The site on this target asked one small protein surface to do two different jobs. Part of it was a nonpolar patch lying along helices, which rewards greasy side chains that exclude water. Beside it ran a loop carrying charges of both signs and exposed backbone, which rewards polar groups placed with care. A binder had to cover both at once, without setting grease against charge or like charge against like.

The target was a META domain-containing protein from Rhodobacterales, possibly only one domain of it. The binder was a nanobody, which meets its target through three loops, CDR1, CDR2 and CDR3. Every structure here was modelled, and every gain or loss in binding was a computed judgment, not a laboratory measurement. Residues are counted sequentially along each chain, not by an antibody scheme.

Target sequence: MLRMTLALAILSLPHCGKDETLASYGASGATWQLHSINDQPLGAPVTLQIDGDGKLSGIAPCNSYTATVSVPYPWFEIKDLTATRASCALLEAEGTYFAALLAMTQSEVSGSTLILRTDAGSEMVFKAVE

Starting nanobody: EVQLVESGGGLVQTGGSLRLSCTASGSLSDFLLVGWYRQVPGTQYELVAGILSGGATLYEDSVKGRFTISRDNAKNTLYLQMNSLKPEDTGMYYCAGGVSTDTRDSWGQGTQVTVSS

Structure prediction before any mutation:
Amino acid sequence: MLRMTLALAILSLPHCGKDETLASYGASGATWQLHSINDQPLGAPVTLQIDGDGKLSGIAPCNSYTATVSVPYPWFEIKDLTATRASCALLEAEGTYFAALLAMTQSEVSGSTLILRTDAGSEMVFKAVE
Amino acid sequence: EVQLVESGGGLVQTGGSLRLSCTASGSLSDFLLVGWYRQVPGTQYELVAGILSGGATLYEDSVKGRFTISRDNAKNTLYLQMNSLKPEDTGMYYCAGGVSTDTRDSWGQGTQVTVSS
Repeated sequence: MLRMTLALAILSLPHCGKDETLASYGASGATWQLHSINDQPLGAPVTLQIDGDGKLSGIAPCNSYTATVSVPYPWFEIKDLTATRASCALLEAEGTYFAALLAMTQSEVSGSTLILRTDAGSEMVFKAVE
Repeated sequence: EVQLVESGGGLVQTGGSLRLSCTASGSLSDFLLVGWYRQVPGTQYELVAGILSGGATLYEDSVKGRFTISRDNAKNTLYLQMNSLKPEDTGMYYCAGGVSTDTRDSWGQGTQVTVSS
């Protein structure tokens, strides 16, 4: 989860400027609703929004959350995931969502579909909510 | 404000096992992420294993399948079962927790794990 390799990217120079994020490649302006993790529904509603500064926010099954996208499109990596601390019956599903999100390394946005992937082929699929 | 105290480190042969414990002065549920960190050569600290507040576990790839993190909320204690130890697992292991995934608002003093060949 803490991807200690972040320090290694410094020599590649940061290109996580506003123009290089998922937001700049079509993800901003929509609310993304989680459709599936590895082709299975989570069983609870989840949203994800990305603003033009690379800030992620959304509603997880029990809590609201924020994070920062730390790498340029089409890569994906979040840092500083922070959530409110409500406890509800869906907290286990929320943990599943956060663990999946923290593992993702690649992103693809095409029209109303946002897909996050790992190198091993795990996927999270989101659909835009108009 | 939450104090963390590690124990259970020691010297063990390759292939052996150790169980680390981390006792907290307050509730482990106060953290979004609590886990075990070790120093990677070159001065960086890396999450070895962690538990998110919802119970989901996270593992570094190199320890997956060999290490198991768990917690006992009644005792405010976090555990790391380390099996099939290798010399490259040698290091100082720290228990730490934070209110975000990238903060470590409380740290322990560390416990040394040394794996001999």

In the starting model, L52 and L58 in CDR2 lay against the target's helical patch, L52 on F98, A99 and L102, and L58 on A99. A56 rested on the target's G95. In CDR1, D30 paired with the target's R85 and L32 packed on L81 and T82. In CDR3, S100 touched T82, T101 was hydrogen-bonded to L81, and D102 sat by K79 and D80. Each mutant below was built on the incumbent, the best design up to that point.

### Mutant 1: L33I, L52Q, V99N

The edits fell in all three loops. L33 in CDR1 had no steady contact with the target. L52 in CDR2 packed on the target's F98, A99 and L102, while V99 in CDR3 only grazed L81, T82 and R85. Together the edits were predicted to diminish binding severely, and the incumbent stayed. The mutant could not be placed reliably on the target, so its new contacts are unknown. One plausible cause is L52Q, which put a polar amide where leucine had met a nonpolar patch, though nothing separated it from the other two edits.

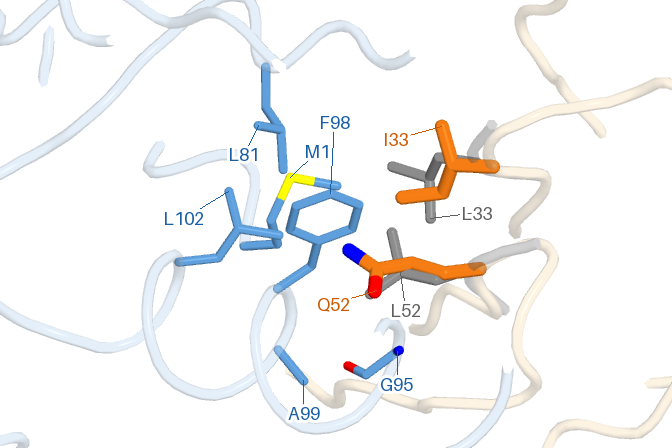
L52Q and L33I laid onto the earlier pose, near the target's F98, A99 and L102, with the old side chains gray, the new ones orange and the target's residues blue. Dashes in these pictures mark polar contacts in a single prediction; some don't hold up in repeat predictions, and the text doesn't count them.

### Mutant 2: D30N, S100F

D30 in CDR1 formed a salt bridge with the target's R85, and its backbone was hydrogen-bonded to the same residue. S100 in CDR3 packed on T82. The pair of edits was computed to be strongly unfavorable, so neither was kept. No trustworthy docked position emerged. F100 replaced a small polar residue with a large nonpolar ring beside a polar stretch of loop, which may have contributed, but the loss of D30's charge came with it and the two cannot be told apart.

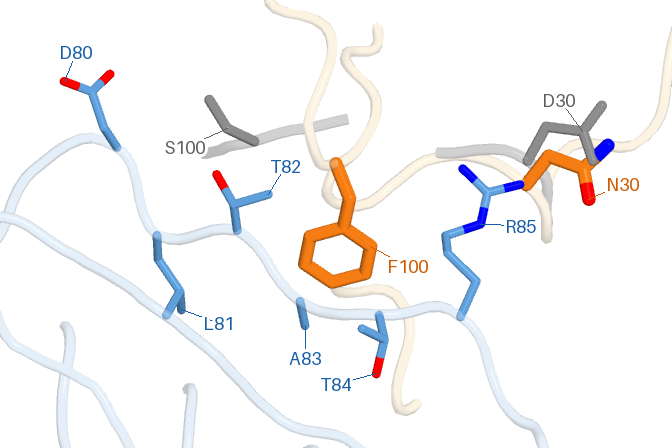
S100F and D30N laid onto the earlier pose, near the target's D80, T82 and R85.

### Mutant 3: L33F, V99G

This mutant returned to two positions with little hold on the target. L33 made no steady contact, and V99 merely brushed L81, T82 and R85. Even so, predicted affinity fell steeply, and the incumbent was retained. The model gave no dependable arrangement of the mutant against the target. The contacts at stake were too slight to explain so large a fall.

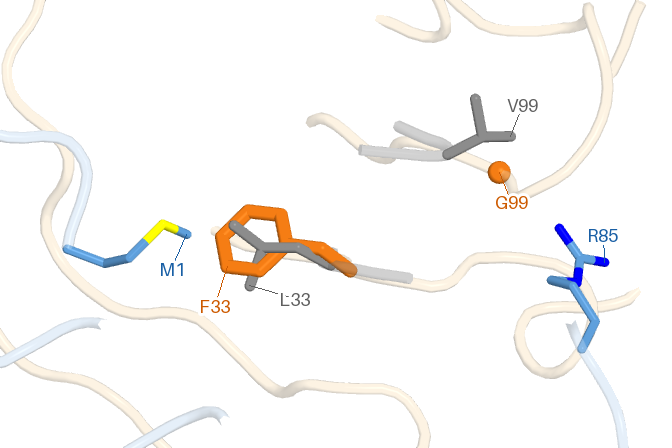
L33F and V99G laid onto the earlier pose, with the target's M1 and R85.

### Mutant 4: S29Y, L58N, D102G

S29 in CDR1 grazed the target's R85. L58 in CDR2 packed on A99, and D102 in CDR3 packed on K79 and D80, where its negative charge lay close to D80's own. The three edits were predicted to diminish binding by a wide margin, and all were dropped. Where the mutant would sit on the target remained unclear. Glycine at 102 left no side chain to rest against K79 and D80, a possible factor among three.

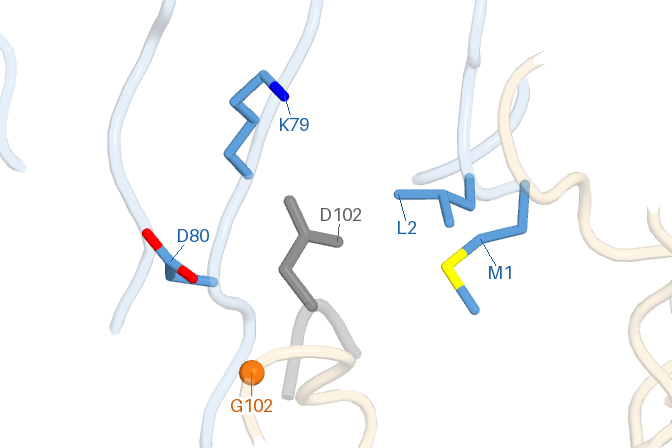
D102G laid onto the earlier pose, with the target's K79 and D80.

### Mutant 5: L32T, D102R

L32 in CDR1 packed on the target's L81 and T82. D102, at the far end of the contact, faced K79 and D80. The combination was computed to be highly unfavorable, leaving the incumbent in place. Again no settled interface could be read. R102 would have brought a positive charge near the target's K79, which is also positive, and that repulsion may have hurt. L32T changed at the same time, so the blame stays shared.

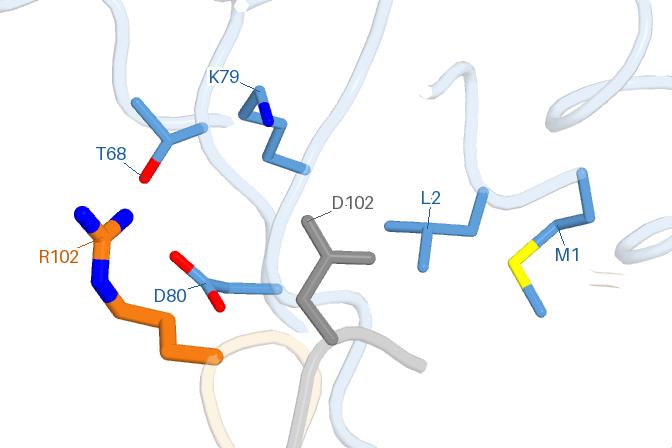
D102R laid onto the earlier pose, with the target's K79 and D80.

### Mutant 6: L32Q, D102W

The same two positions were edited with different chemistry. L32 still packed on L81 and T82, and D102 on K79 and D80. Predicted affinity dropped heavily, and neither edit was carried forward. The mutant's placement was too uncertain to describe. Glutamine is polar where leucine had offered a nonpolar surface to the target's L81, a likely handicap, though W102 may have mattered as much.

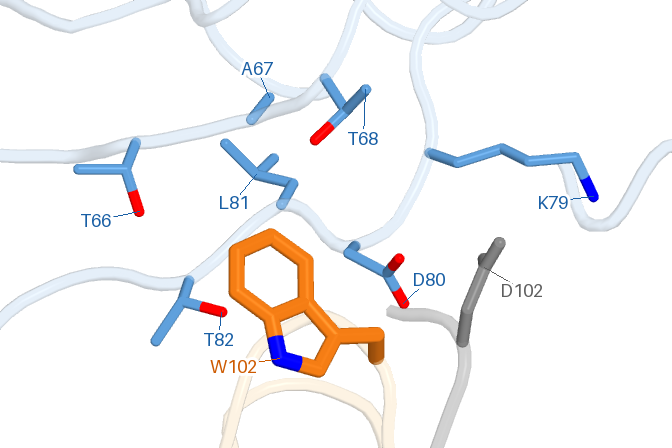
D102W laid onto the earlier pose, with the target's K79, D80 and L81.

### Mutant 7: T101L, D102I

T101 in CDR3 held the target's L81 in two ways: backbone to backbone, and through its side chain to L81's backbone. It also packed on L81 and L102. Its neighbor D102 lay on K79 and D80. The two edits were predicted to diminish binding greatly, so the incumbent stood. No position on the target could be assigned with confidence. Leucine has no hydroxyl, so it could not have kept the side-chain hydrogen bond to L81; D102I may have added to the damage.

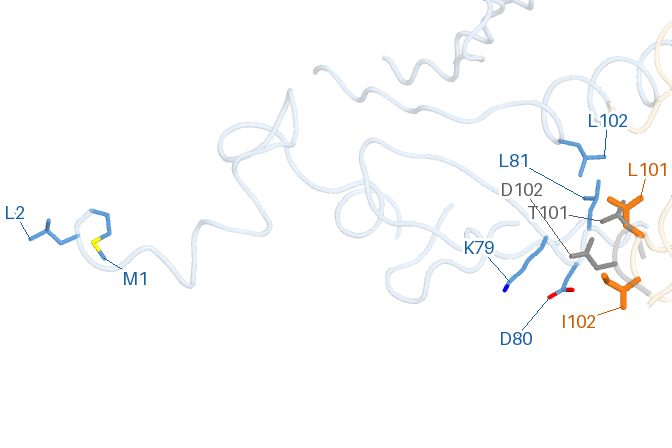
T101L and D102I, near the target's D80, L81 and L102.

### Mutant 8: S53N, S100N

S53 in CDR2 barely reached the target's L91. S100 in CDR3 packed on T82 without a hydrogen bond. The pair was predicted to boost binding, and both edits were carried into the new incumbent. N53 still only grazed L91, whereas N100 became hydrogen-bonded to D80 and T82 and packed on D80. The gain probably reflects asparagine's polar amide meeting a polar stretch of the target's loop. The contacts point to N100, but the edits were never separated.

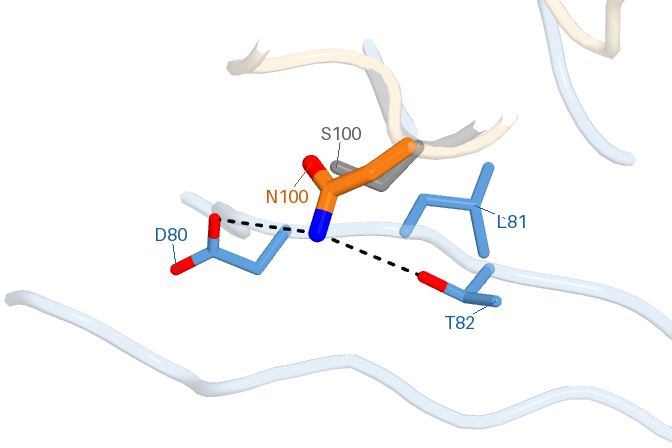
S100N, beside the target's D80, L81 and T82.

### Mutant 9: G54S, T101K, D102T

G54 in CDR2 grazed the target's L91 and E92. T101 kept its paired hydrogen bonds to L81 and its packing on L81 and L102. D102 lay on K79 and D80, and in this incumbent its side chain was also hydrogen-bonded to D80's backbone. The three edits were computed to be severely unfavorable, and none was kept. The mutant found no reliable seat on the target. Lysine at 101 replaced a compact side chain with a long, charged one where the contact was close and partly nonpolar, which may explain some of the loss.

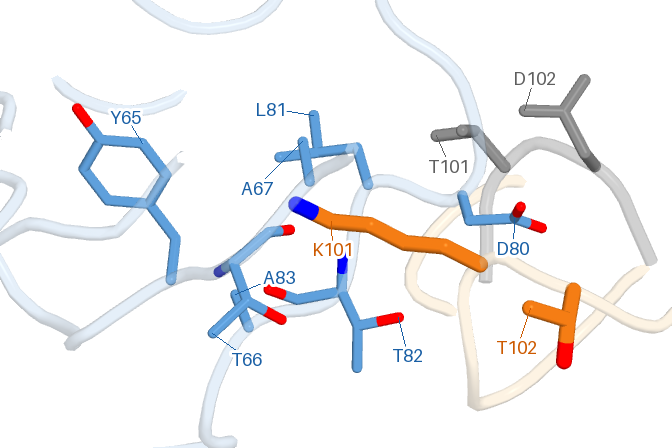
T101K and D102T laid onto the earlier pose, near the target's D80, L81 and T82.

### Mutant 10: D102S, R104P

D102 packed on the target's K79 and D80, with its side chain hydrogen-bonded to D80's backbone despite the like charge nearby. R104, two residues along, had no steady contact. Predicted affinity rose, and both edits joined the incumbent. S102 kept the hydrogen bond to D80's backbone and the packing on D80, but gave up K79. P104 still touched nothing steadily. Removing a negative charge from beside D80 is a reasonable explanation, although R104P could have helped in ways the contacts do not show.

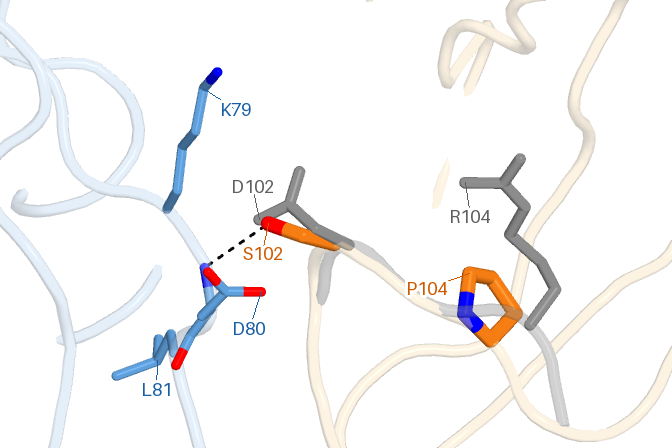
D102S and R104P, with the target's K79, D80 and L81.

### Mutant 11: L58K, T103S

L58 in CDR2 packed on the target's A99, and T103 in CDR3 brushed D80. The edits were predicted to diminish binding strongly, and the incumbent was unchanged. Neither K58 nor S103 made steady contact. Elsewhere N53 gained a hydrogen bond to E94, and V99 gained a backbone pairing with A83 and packing on R85. Against that, L52 came off F98, A56 came off G95, and N100 lost its hydrogen bond to D80. A charged lysine was probably a poor substitute for leucine beside nonpolar A99, with T103S a possible accomplice.

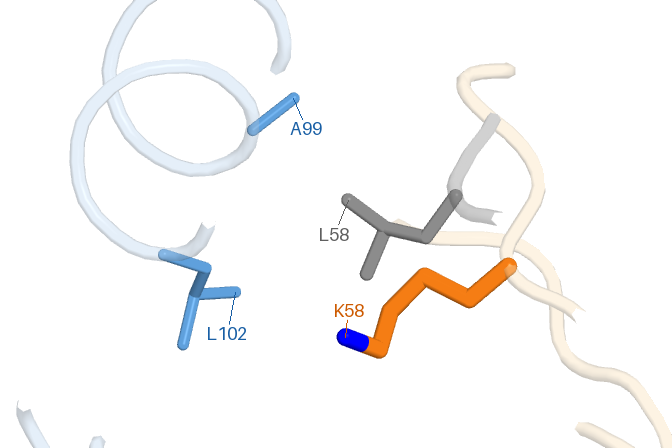
L58K, near the target's A99 and L102.

### Mutant 12: D30V, G55S, A56I

By this stage D30 only grazed the target's R85; the starting design's salt bridge was no longer in the incumbent's model. G55 in CDR2 had no steady contact, and A56 packed on G95. Together the edits were computed to be favorable, and all three were carried forward. The whole pose shifted. I56 packed on both G95 and T96, S55 grazed E92, and V30 still grazed R85. N53 gained hydrogen bonds to R85 and to L91's backbone, and L32 gained packing on R85, while L58 lost its packing on A99. The larger isoleucine covering more of the helix is a likely contributor, but the three edits cannot be ranked.

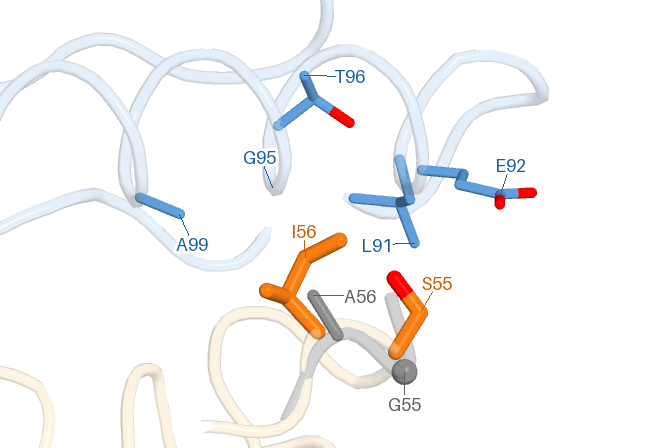
A56I and G55S, with the old binder laid onto the new pose, near the target's E92, G95 and T96.

### Mutant 13: L32V, T103D

In the shifted pose, L32 had become a hub, packing on the target's L81, T82, A83, R85 and F98. T103 still brushed D80. The two edits brought a steep drop in predicted affinity, and the incumbent was kept. The model offered no firm placement. D103 would have added a negative charge near the target's D80, a plausible source of repulsion, though the shorter valine at 32 may also have cost contact.

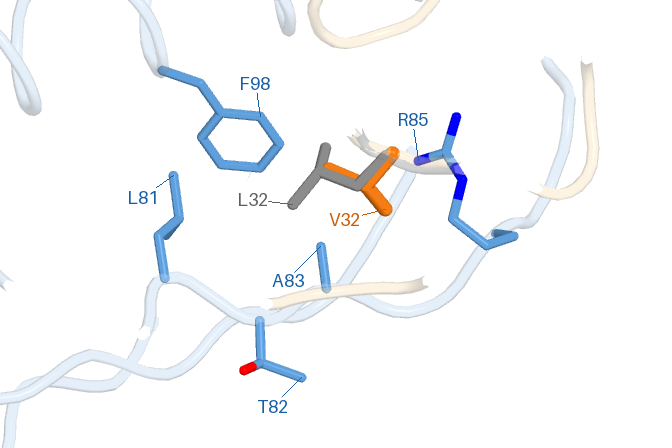
L32V laid onto the earlier pose, among the target's L81, A83, R85 and F98.

### Mutant 14: T103I, P104V

Both edits lay late in CDR3, where T103 grazed the target's D80 and P104 touched nothing steadily. They were predicted to diminish binding, a plain loss rather than a collapse, and were not adopted. I103 still grazed D80, and V104 remained without steady contact. The changes appeared next door: V99 lost its backbone hydrogen bond with A83, and N100 lost its hydrogen bond to D80. Those losses fit the fall, but which edit disturbed the loop is unresolved.

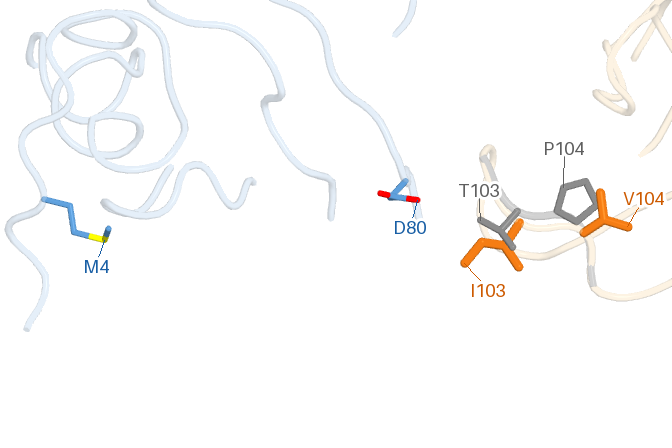
T103I and P104V, with the target's M4 and D80.

### Mutant 15: L52Q, T101R, S102F

L52 packed on the target's F98, A99 and L102. T101 held L81 through backbone and side chain, and S102's side chain was hydrogen-bonded to D80's backbone. The three edits were computed to be deeply unfavorable, so the incumbent remained. No dependable contacts could be drawn for the mutant. Phenylalanine's nonpolar side chain could not have replaced the serine's hydrogen bond to D80, one likely cost among several.

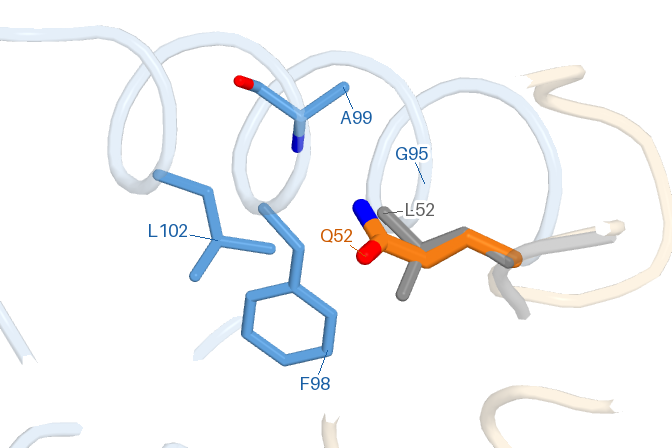
L52Q laid onto the earlier pose, against the target's F98, A99 and L102.

### Mutant 16: S29N, P104K

S29 in CDR1 grazed the target's R85, and P104 had no steady contact. Predicted affinity fell sharply, and both edits were set aside. Yet there were gains: N29's backbone was hydrogen-bonded to R85, S55 to L91's backbone, N100 packed on T82 and T101 on L102. On the other side, L32 lost its packing on A83 and R85, and N53 its hydrogen bond to L91's backbone. K104 touched nothing steadily. This mixed exchange does not account for the size of the fall.

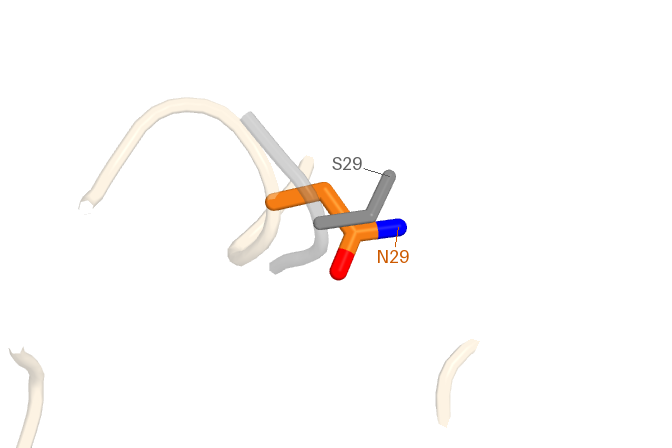
S29N, with no target residue close enough to be drawn.

### Mutant 17: V99I, S102W

V99 was paired backbone to backbone with the target's A83 and packed on R85. S102 lay on D80, hydrogen-bonded to its backbone. The pair was predicted to diminish binding drastically, and the incumbent held. The mutant's position on the target could not be determined. The bulky tryptophan in place of a small serine is the more obvious suspect, but V99I was not tested apart from it.

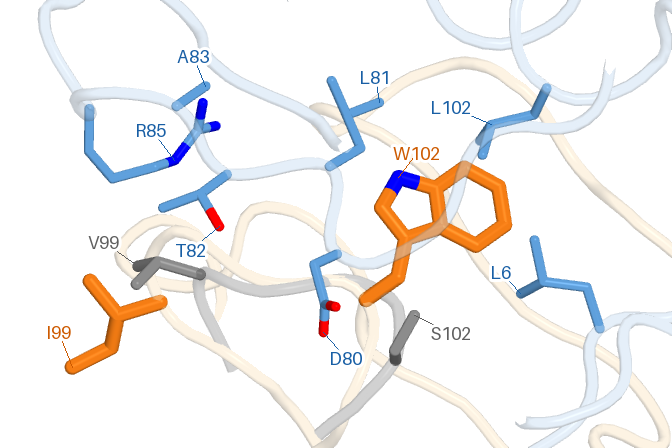
S102W and V99I laid onto the earlier pose, near the target's D80, A83 and R85.

### Mutant 18: S29W, F31D, L52V

S29 and F31 in CDR1 both grazed the target's R85, while L52 packed on F98, A99 and L102. The three edits were computed to be markedly unfavorable, and none was retained. The pose shifted. D31 formed a salt bridge with R85, and S102 gained a hydrogen bond to D80. W29, however, lost steady contact, and V52 packed on G95 and A99 but no longer on F98 or L102. L32 came off T82 and R85, and N53 lost its hydrogen bond to R85. The smaller valine probably covered less of the nonpolar patch, and the new salt bridge did not make up the difference.

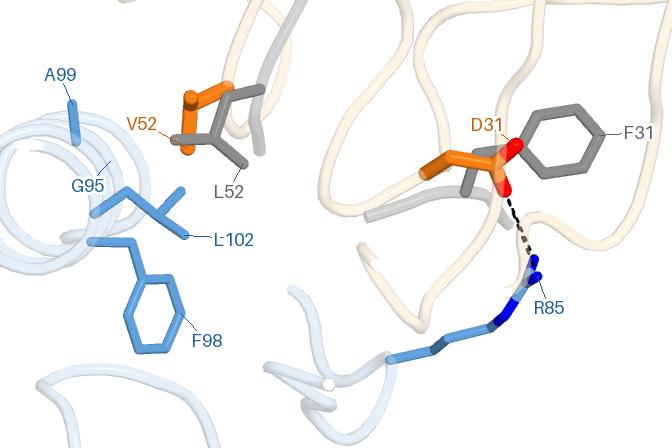
L52V and F31D, near the target's R85, F98, A99 and L102.

### The best design

The incumbent after mutant 12 was never displaced. It carried S53N, S100N, D102S, R104P, D30V, G55S and A56I, and its predicted affinity was far better than the starting design's.

Final nanobody: EVQLVESGGGLVQTGGSLRLSCTASGSLSVFLLVGWYRQVPGTQYELVAGILNGSITLYEDSVKGRFTISRDNAKNTLYLQMNSLKPEDTGMYYCAGGVNTSTPDSWGQGTQVTVSS

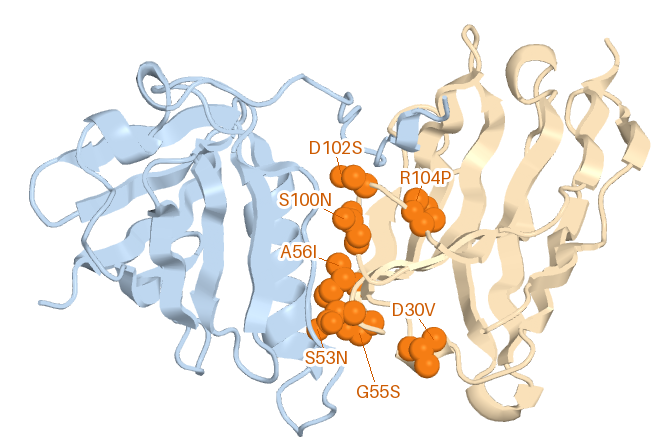
The whole final complex, with the target pale blue, the binder pale orange, and the side chains that differ from the start shown as orange spheres.

### What this target wants from a binder

The predictions favor a nonpolar center. L52 lay on the target's F98, A99 and L102, and L32 bridged the helical patch and the loop. Glutamine or valine at 52, and threonine, glutamine or valine at 32, appeared only in mutants that lost ground, always with other edits. Leucine is the safest choice at both. At 56, isoleucine extended the nonpolar contact along G95 and T96 in a mutant that improved.

Around this center, the predictions favor compact polar side chains. N100 met D80 and T82, and N53 came to hydrogen-bond with R85, E94 and L91's backbone. T101 is best left alone: leucine, lysine and arginine there all accompanied large losses. At 102, serine kept its hydrogen bond to D80's backbone without bringing another negative charge. Glycine, threonine, isoleucine, arginine and the large aromatics all came with losing combinations. V99 belongs to this frame too, through its backbone pairing with A83, and no replacement there accompanied a gain.

What to avoid follows, with some doubt because every mutant combined edits: polar or shortened side chains against the helical patch, bulky ones beside D80, and extra negative charge near it. A salt bridge to R85 looks optional, since the best design lacked one and a mutant that gained one still fell. Positions with little contact were not free to vary either. Edits at 29, 33 and 103 appeared only in mutants predicted to bind less well, for reasons the contacts leave largely open.